# Mutating a minibinder against a Haemophilus parahaemolyticus DNA-binding protein

Target sequence: MKKWLVTFLLFFSVSALGLESKIISENEVSAYLYHDVTVCGLVKQVKSTAKATYFNLGGIYPNQKVTFLIWAENRLPFLNKFGNLNMLQNKYLCAKGYVSEYKGKPQIVLTATDLLRFTK

Starting binder sequence: DQDDEADPQKKIDRLIQALYEKTGGKDSEEMQRRAREYEEALYAALDKGPEAFMELFERLKRELQ

Structure prediction before any mutation:
């Protein structure tokens, strides 16, 4: 009578376990434009403005290899979870997301706090 | 300054995110091709000036709806 519900739940569990994000460094990001990956590296520069917070890896602006970007309207949950985001400069961070590009520079836009973490 | 161009950058980001969501949130070959085409065209239009950029942006936004 409820056997089909158990089968459905098992499918979801297996799918979730089989779809881990590929982990790459900031030096590899250019090869993954428009892919959903996890990028890990040392944050060389943090810049917080009225419009966004930028985490630059592999160099400081304009020479960074990739930017993790939090638009201002999404920032409050990150402040609640991580504290002062400027204190993440010189920390090793990982970001999961879709790699997009702006003016020749790869970026990952972070819309939820679970996408940003300290470990691989 | 990295923030000086944030307004067009945010518009491009939101459009690509909308495209990504419309394709089911997967990095398919189709998604990759369309995203590259949209970004290249918008980046080129931005270099021509704000009117060219906004005209293209609004057209692509309508296309995704």
């Amino acid at each position: 009578m409820k056997k089909w519900l158990v089968t459905f739940l098992l499918f979801f569990s297996v799918s979730a376990l089989g779809l881990e994000s590929k982990i790459i460094s900031e030096n590899e990001v250019s090869a993954y434009l428009y892919h959903d990956v996890t990028v890990c590296g040392l944050v060389k520069q943090v810049k917080s403005t009225a419009k966004a917070t930028y985490f630059n890896l592999g160099g400081i602006y304009p020479n960074q290899k990739v930017t993790f970007l939090i638009w201002a309207e999404n920032r409050l949950p990150f402040l609640n979870k991580f504290g002062n985001l400027n204190m993440l400069q010189n920390k090793y961070l990982c970001a999961k997301g879709y790699v997009s590009e702006y003016k020749g520079k790869p970026q990952i836009v972070l819309t939820a706090t679970d996408l940003l973490r300290f470990t691989k | 300054d990295q923030d000086d161009e944030a307004d067009p950058q945010k518009k491009i980001d939101r459009l690509i995110q909308a495209l990504y969501e419309k394709t089911g949130g997967k990095d398919s070959e189709e998604m990759q091709r369309r995203a590259r085409e949209y970004e290249e065209a918008l980046y080129a239009a931005l270099d021509k000036g704000p009117e060219a950029f906004m005209e293209l942006f609004e057209r692509l936004k309508r296309e995704l709806q």

The site on this DNA-binding protein is built mostly from strands. It presents aromatic side chains (Y34, Y54, W71, Y98, Y102) among charged ones (K47, K51, E73, E101, K103). The 65-residue binder meets it with an N-terminal loop, two helices and the loop between them.

Every structure and outcome here is computed, and none has been measured in a lab. Each step mutates the incumbent, the best design so far, and is judged against it.

## Helix 1 and the W71 surface

Step 1 is K10L, and the variant's predicted binding parallels the incumbent's. Binder K10 lies against target W71 and forms a salt bridge with E73. Leucine keeps the ring contact and gives up the bridge, which suggests that this charge pair is dispensable. The starting design remains the incumbent.

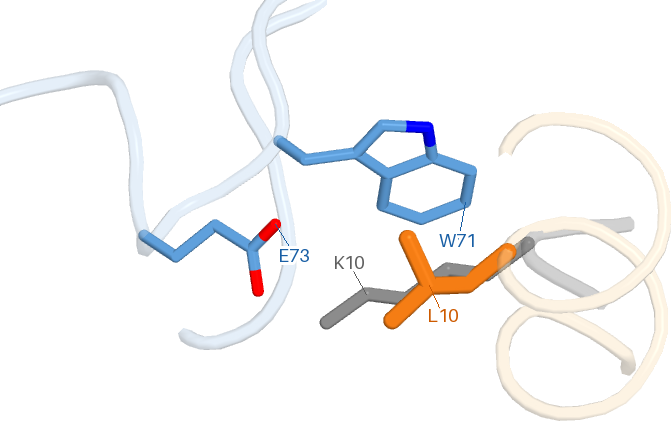
K10L beside target W71 and E73, with the old side chain gray, the new one orange and target residues blue. Dashes in these pictures mark polar contacts in a single prediction; the text counts only contacts that most of the models share.

Step 2 is A6M, and in a word, the prediction is worse. Binder A6 rests its methyl group against target K51 and W71. With methionine there is no reliable docked arrangement, perhaps because the longer side chain has too little room. Alanine stays.

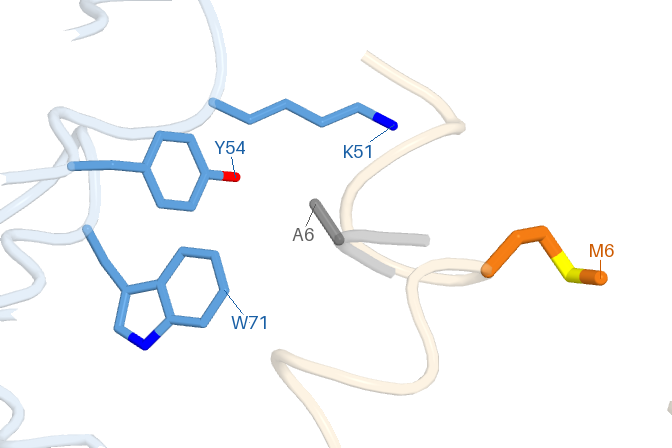
A6M laid onto the earlier design's pose, with target K51, Y54 and W71.

Step 3, D13R, is predicted to destabilize the complex severely. Binder D13 hydrogen-bonds to target W71 and touches V109, while the arginine variant cannot be placed with confidence. A short, negative hydrogen-bond acceptor becomes a long, positive donor, and either size or chemistry could be responsible. Aspartate stays.

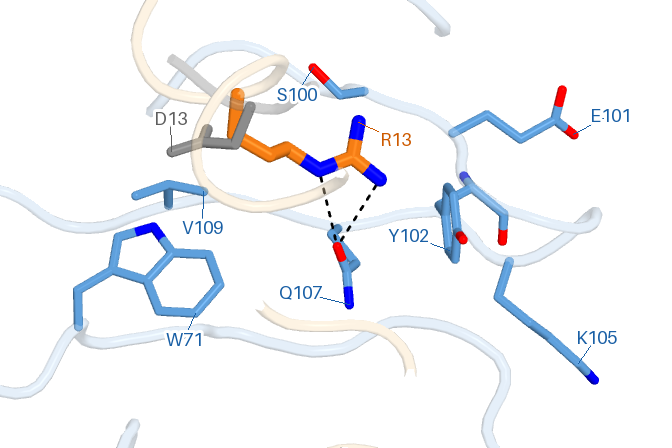
D13R among target residues including W71, S100, Q107 and V109.

In step 4, the predicted effect of Q9L on binding is a large reduction. Binder Q9 sits against target W71 and Y102 and hydrogen-bonds to Q107. Leucine might seem suited to aromatic neighbors, but it cannot make that bond, and its docking is uncertain. Glutamine stays, probably valuable for both its shape and its polar tip.

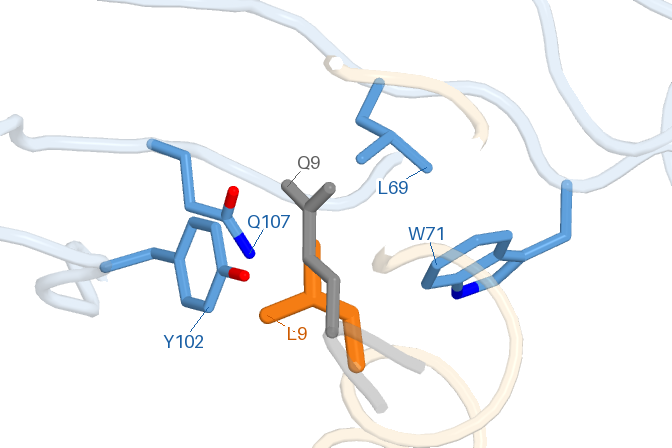
Q9L with target L69, W71, Y102 and Q107.

## Helix contacts near Y102 and V109

Step 5 is L46P, which is predicted to underperform the incumbent. Binder L46, in helix 2, only grazes target Y102 and K103, yet the proline variant has no dependable pose. Proline lacks a backbone NH and disrupts helices, so the damage may be to the binder's own fold. Leucine stays.

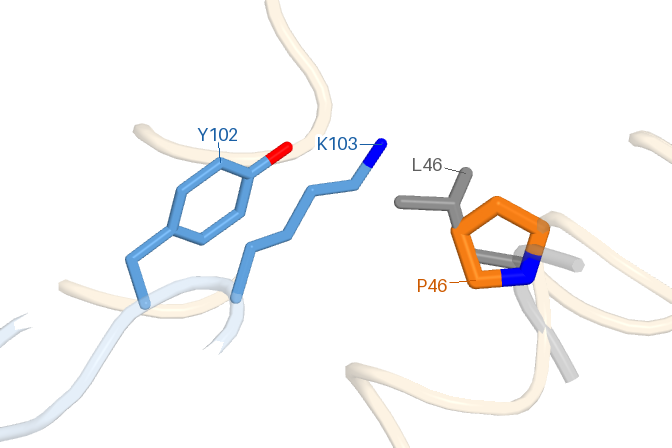
L46P laid onto the earlier design's pose, with target Y102 and K103.

Step 6 is Q17R, and the one-word forecast is better. Binder Q17, in helix 1, has no consistent target contact. Arginine reaches far enough to brush target V109 and T111, while binder E5 loses a backbone hydrogen bond with Y102. These small changes do not readily explain the gain. The Q17R variant becomes the incumbent.

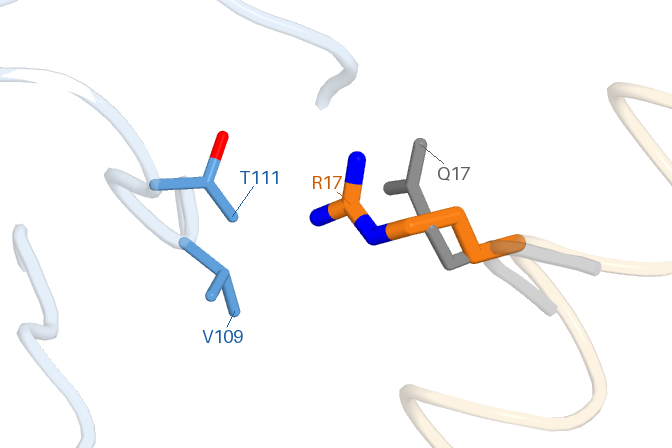
Q17R with target V109 and T111.

## Helix 1 and the N-terminal loop

Step 7, Q9W, is expected to destabilize the complex greatly. Tryptophan offers a broad ring where binder Q9 meets target W71, Y102 and Q107, but no convincing pose emerges. With leucine also disfavored, the likely reading is that this spot needs a slender amide more than hydrophobic surface. Q9 is retained.

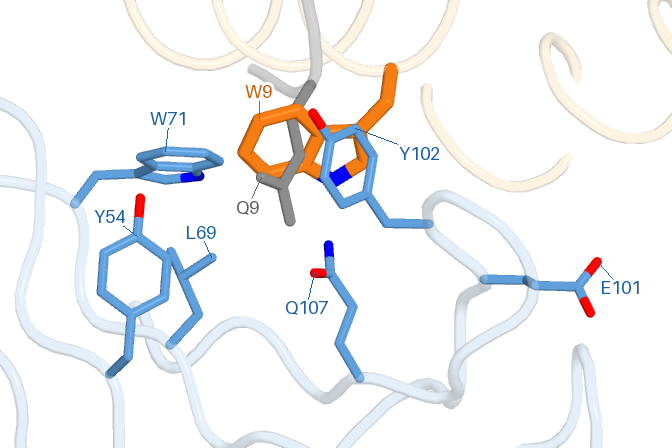
Q9W among target residues including W71, Y102 and Q107.

In step 8, the computed effect of D3Y on binding is a steep reduction. Binder D3, in the N-terminal loop, hydrogen-bonds to target T49 and Y54 and lies against both, as well as K51. The tyrosine variant has no well-defined placement. A compact carboxylate plausibly suits these two hydroxyls and the nearby lysine better than a bulky ring does. D3 is retained.

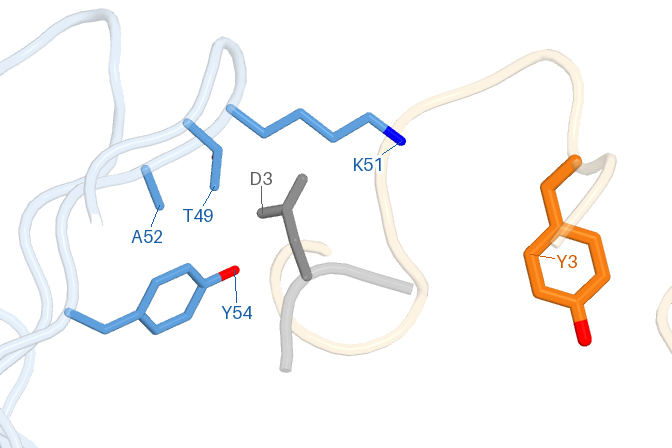
D3Y laid onto the earlier design's pose, with target T49, K51, A52 and Y54.

## The Y34 side

Step 9 is E39Q, whose modelled binding far outperforms the incumbent's. Binder E39, in helix 2, hydrogen-bonds to target Y34 and leans on it, but sits near the equally negative E101. Glutamine keeps the hydrogen bond without the charge, so relief of repulsion is a likely cause.

The interface also adjusts elsewhere. Binder D13 trades target W71 and V109 for hydrogen bonds to S100 and Q107, binder Y43 gains one to the K103 backbone, and binder D27 loses touch with H35. The incumbent is now Q17R+E39Q.

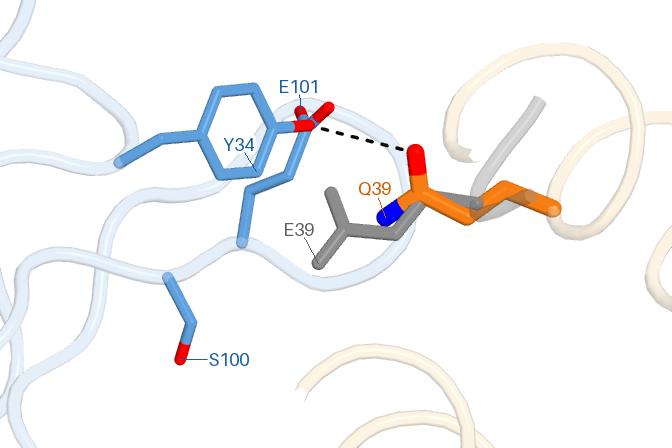
E39Q with target Y34, S100 and E101.

Step 10 is D27S, and the prediction, in a word, is better. Binder D27, in the loop between the helices, now has no lasting target contact. Serine hydrogen-bonds to the backbone of target L33 and settles against Y34 and H35. Its small, neutral side chain can donate a hydrogen bond and probably approaches more easily than a carboxylate. The incumbent becomes Q17R+E39Q+D27S.

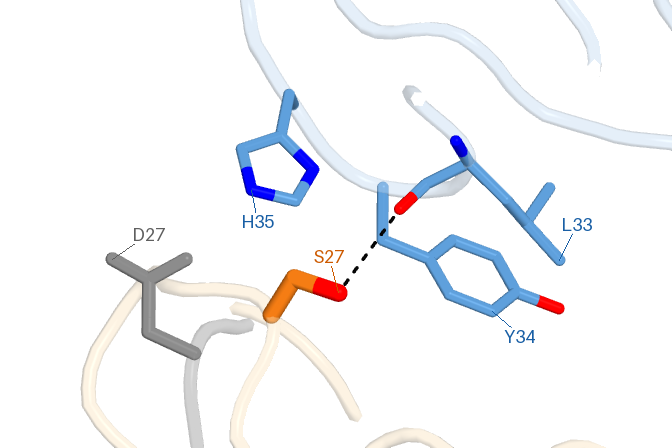
D27S with target L33, Y34 and H35.

## Around K51 and K103

Step 11, A6Y, is predicted to destabilize the complex sharply. Where binder A6 fits against target K51 and W71, tyrosine makes no steady contact, and the whole pose shifts. Binder D1 loses its salt bridge to target K47, and binder Q2 leaves K47 and Y54. New contacts from binder D13, I16 and Y20 do not compensate. The ring appears too large for the original arrangement, and A6 stays.

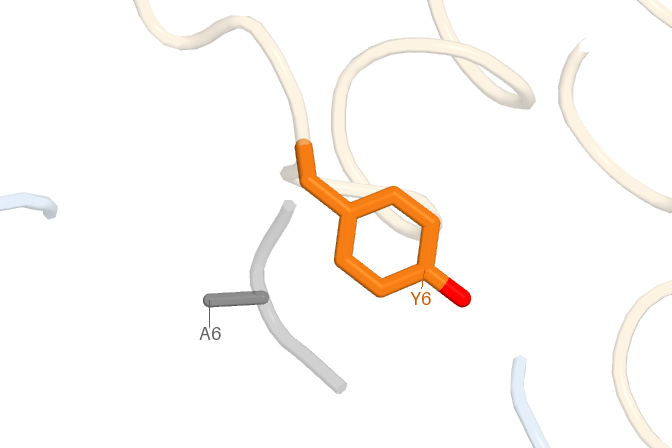
A6Y with the old binder laid onto the new pose, where no target residue is close enough to be drawn.

In step 12, the expected effect of D7Y on binding is a large reduction. Binder D7, in helix 1, forms a salt bridge with target K51. Tyrosine cannot supply that charge, and the variant does not dock with confidence. The lost bridge may be the cause, though added bulk could contribute. D7 stays.

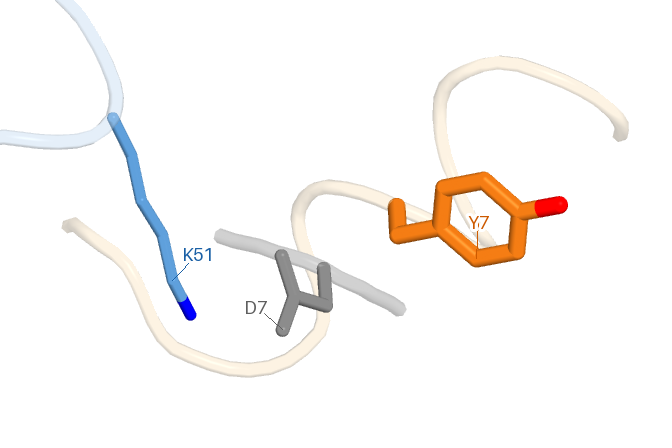
D7Y with target K51.

Step 13 is E5D, and its computed binding is on a par with the incumbent's. Both acids, at this position in helix 1, contact and hydrogen-bond to target Y102 and form a salt bridge with K103. The carboxylate apparently reaches its partners at either length. The incumbent keeps E5.

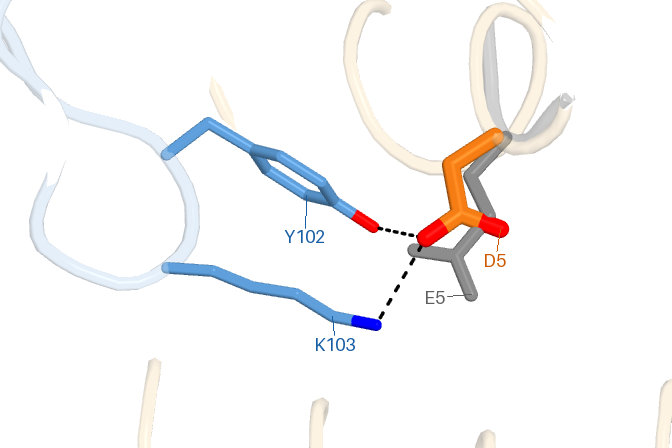
E5D with target Y102 and K103.

## Around E101, W71 and E73

Step 14 is Q39R, and in brief, the prediction is much worse. In the incumbent, binder Q39 now only skims target Y34 and E101. Arginine hydrogen-bonds to Y34 and forms a salt bridge with E101, while binder Q2 loses contact with target K47 and binder Y20 with Y34.

The attractive local contacts do not account for the result, though the longer side chain may nudge the binder out of its best fit. Q39 stays, with a neutral amide favored over either charge tried.

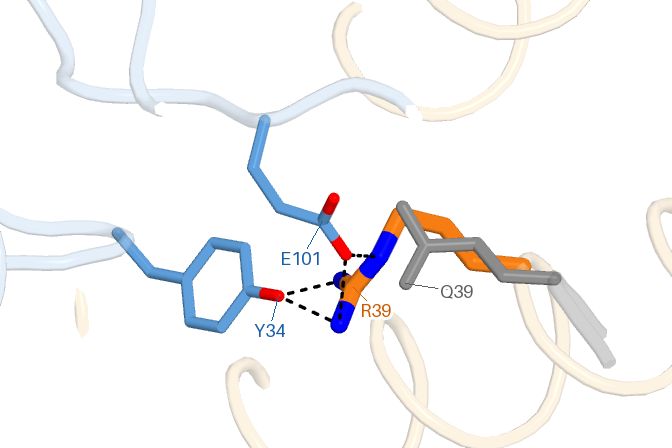
Q39R with target Y34 and E101.

Step 15, A6H, is modelled as strongly destabilizing the complex. Histidine still touches target K51 and W71, as alanine does. However, binder D7 loses its bridge to K51, and binder D13 loses its hydrogen bonds to target S100 and Q107, despite added contacts from binder D3 and I12. All three larger residues tried at position 6 are disfavored, which points to a tight space. A6 stays.

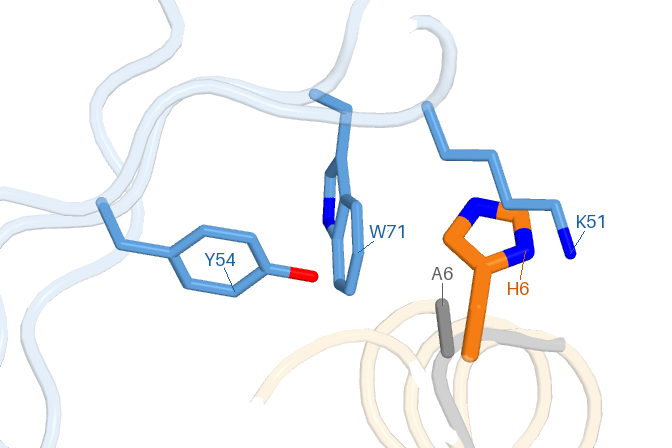
A6H with target K51, Y54 and W71.

In step 16, the predicted effect of R14L on binding is roughly neutral. Binder R14, in helix 1, forms a salt bridge with target E73, whereas leucine makes no consistent contact. As with K10L, one bridge to E73 seems expendable, although the two are never removed together. The incumbent keeps R14.

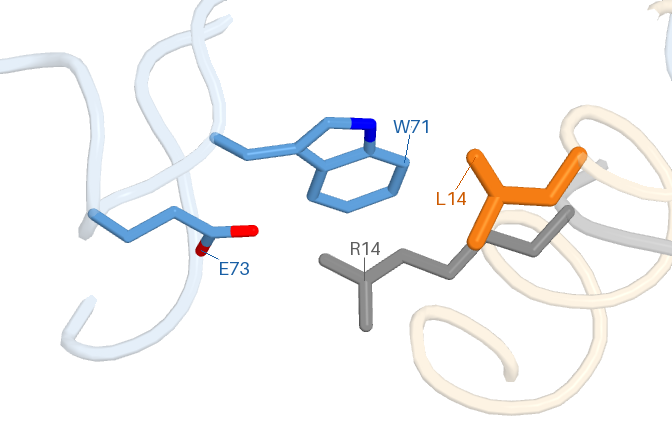
R14L with target W71 and E73.

## What the target favors

The best design is Q17R+D27S+E39Q. It is predicted to bind far better than the start, with a confidently modelled interface.

Final binder sequence: DQDDEADPQKKIDRLIRALYEKTGGKSSEEMQRRAREYQEALYAALDKGPEAFMELFERLKRELQ

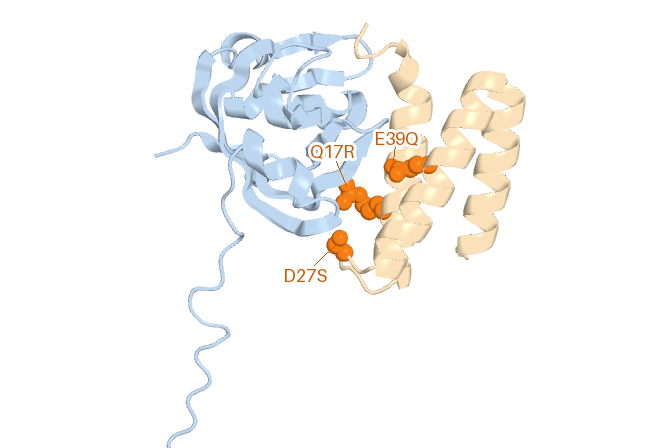
The final complex, with the target pale blue, the binder pale orange and the side chains that differ from the start as orange spheres.

The predictions favor a close, polar fit along the binder's N-terminal loop and helix 1. The positions that appear to carry it are D3 at target T49 and Y54, a tiny A6 against K51 and W71, and an acidic D7 paired with K51. They are joined by the Q9 amide at W71, Y102 and Q107, and the short D13 carboxylate at S100 and Q107.

On the other side, binder I16, Y20, M31, Q32 and A35 gather around target Y34, though none is tested by mutation. Here the predictions favor a small hydroxyl at binder position 27 and a neutral amide at 39. They also prefer arginine at 17, which ends up against target Y98. Binder position 5 accepts either acid, and 10 or 14 can individually take leucine.

The models argue against bulk at binder positions 3, 6, 7 and 13, hydrophobic replacements at 9, proline at 46 in helix 2, and either glutamate or arginine at 39, facing target E101.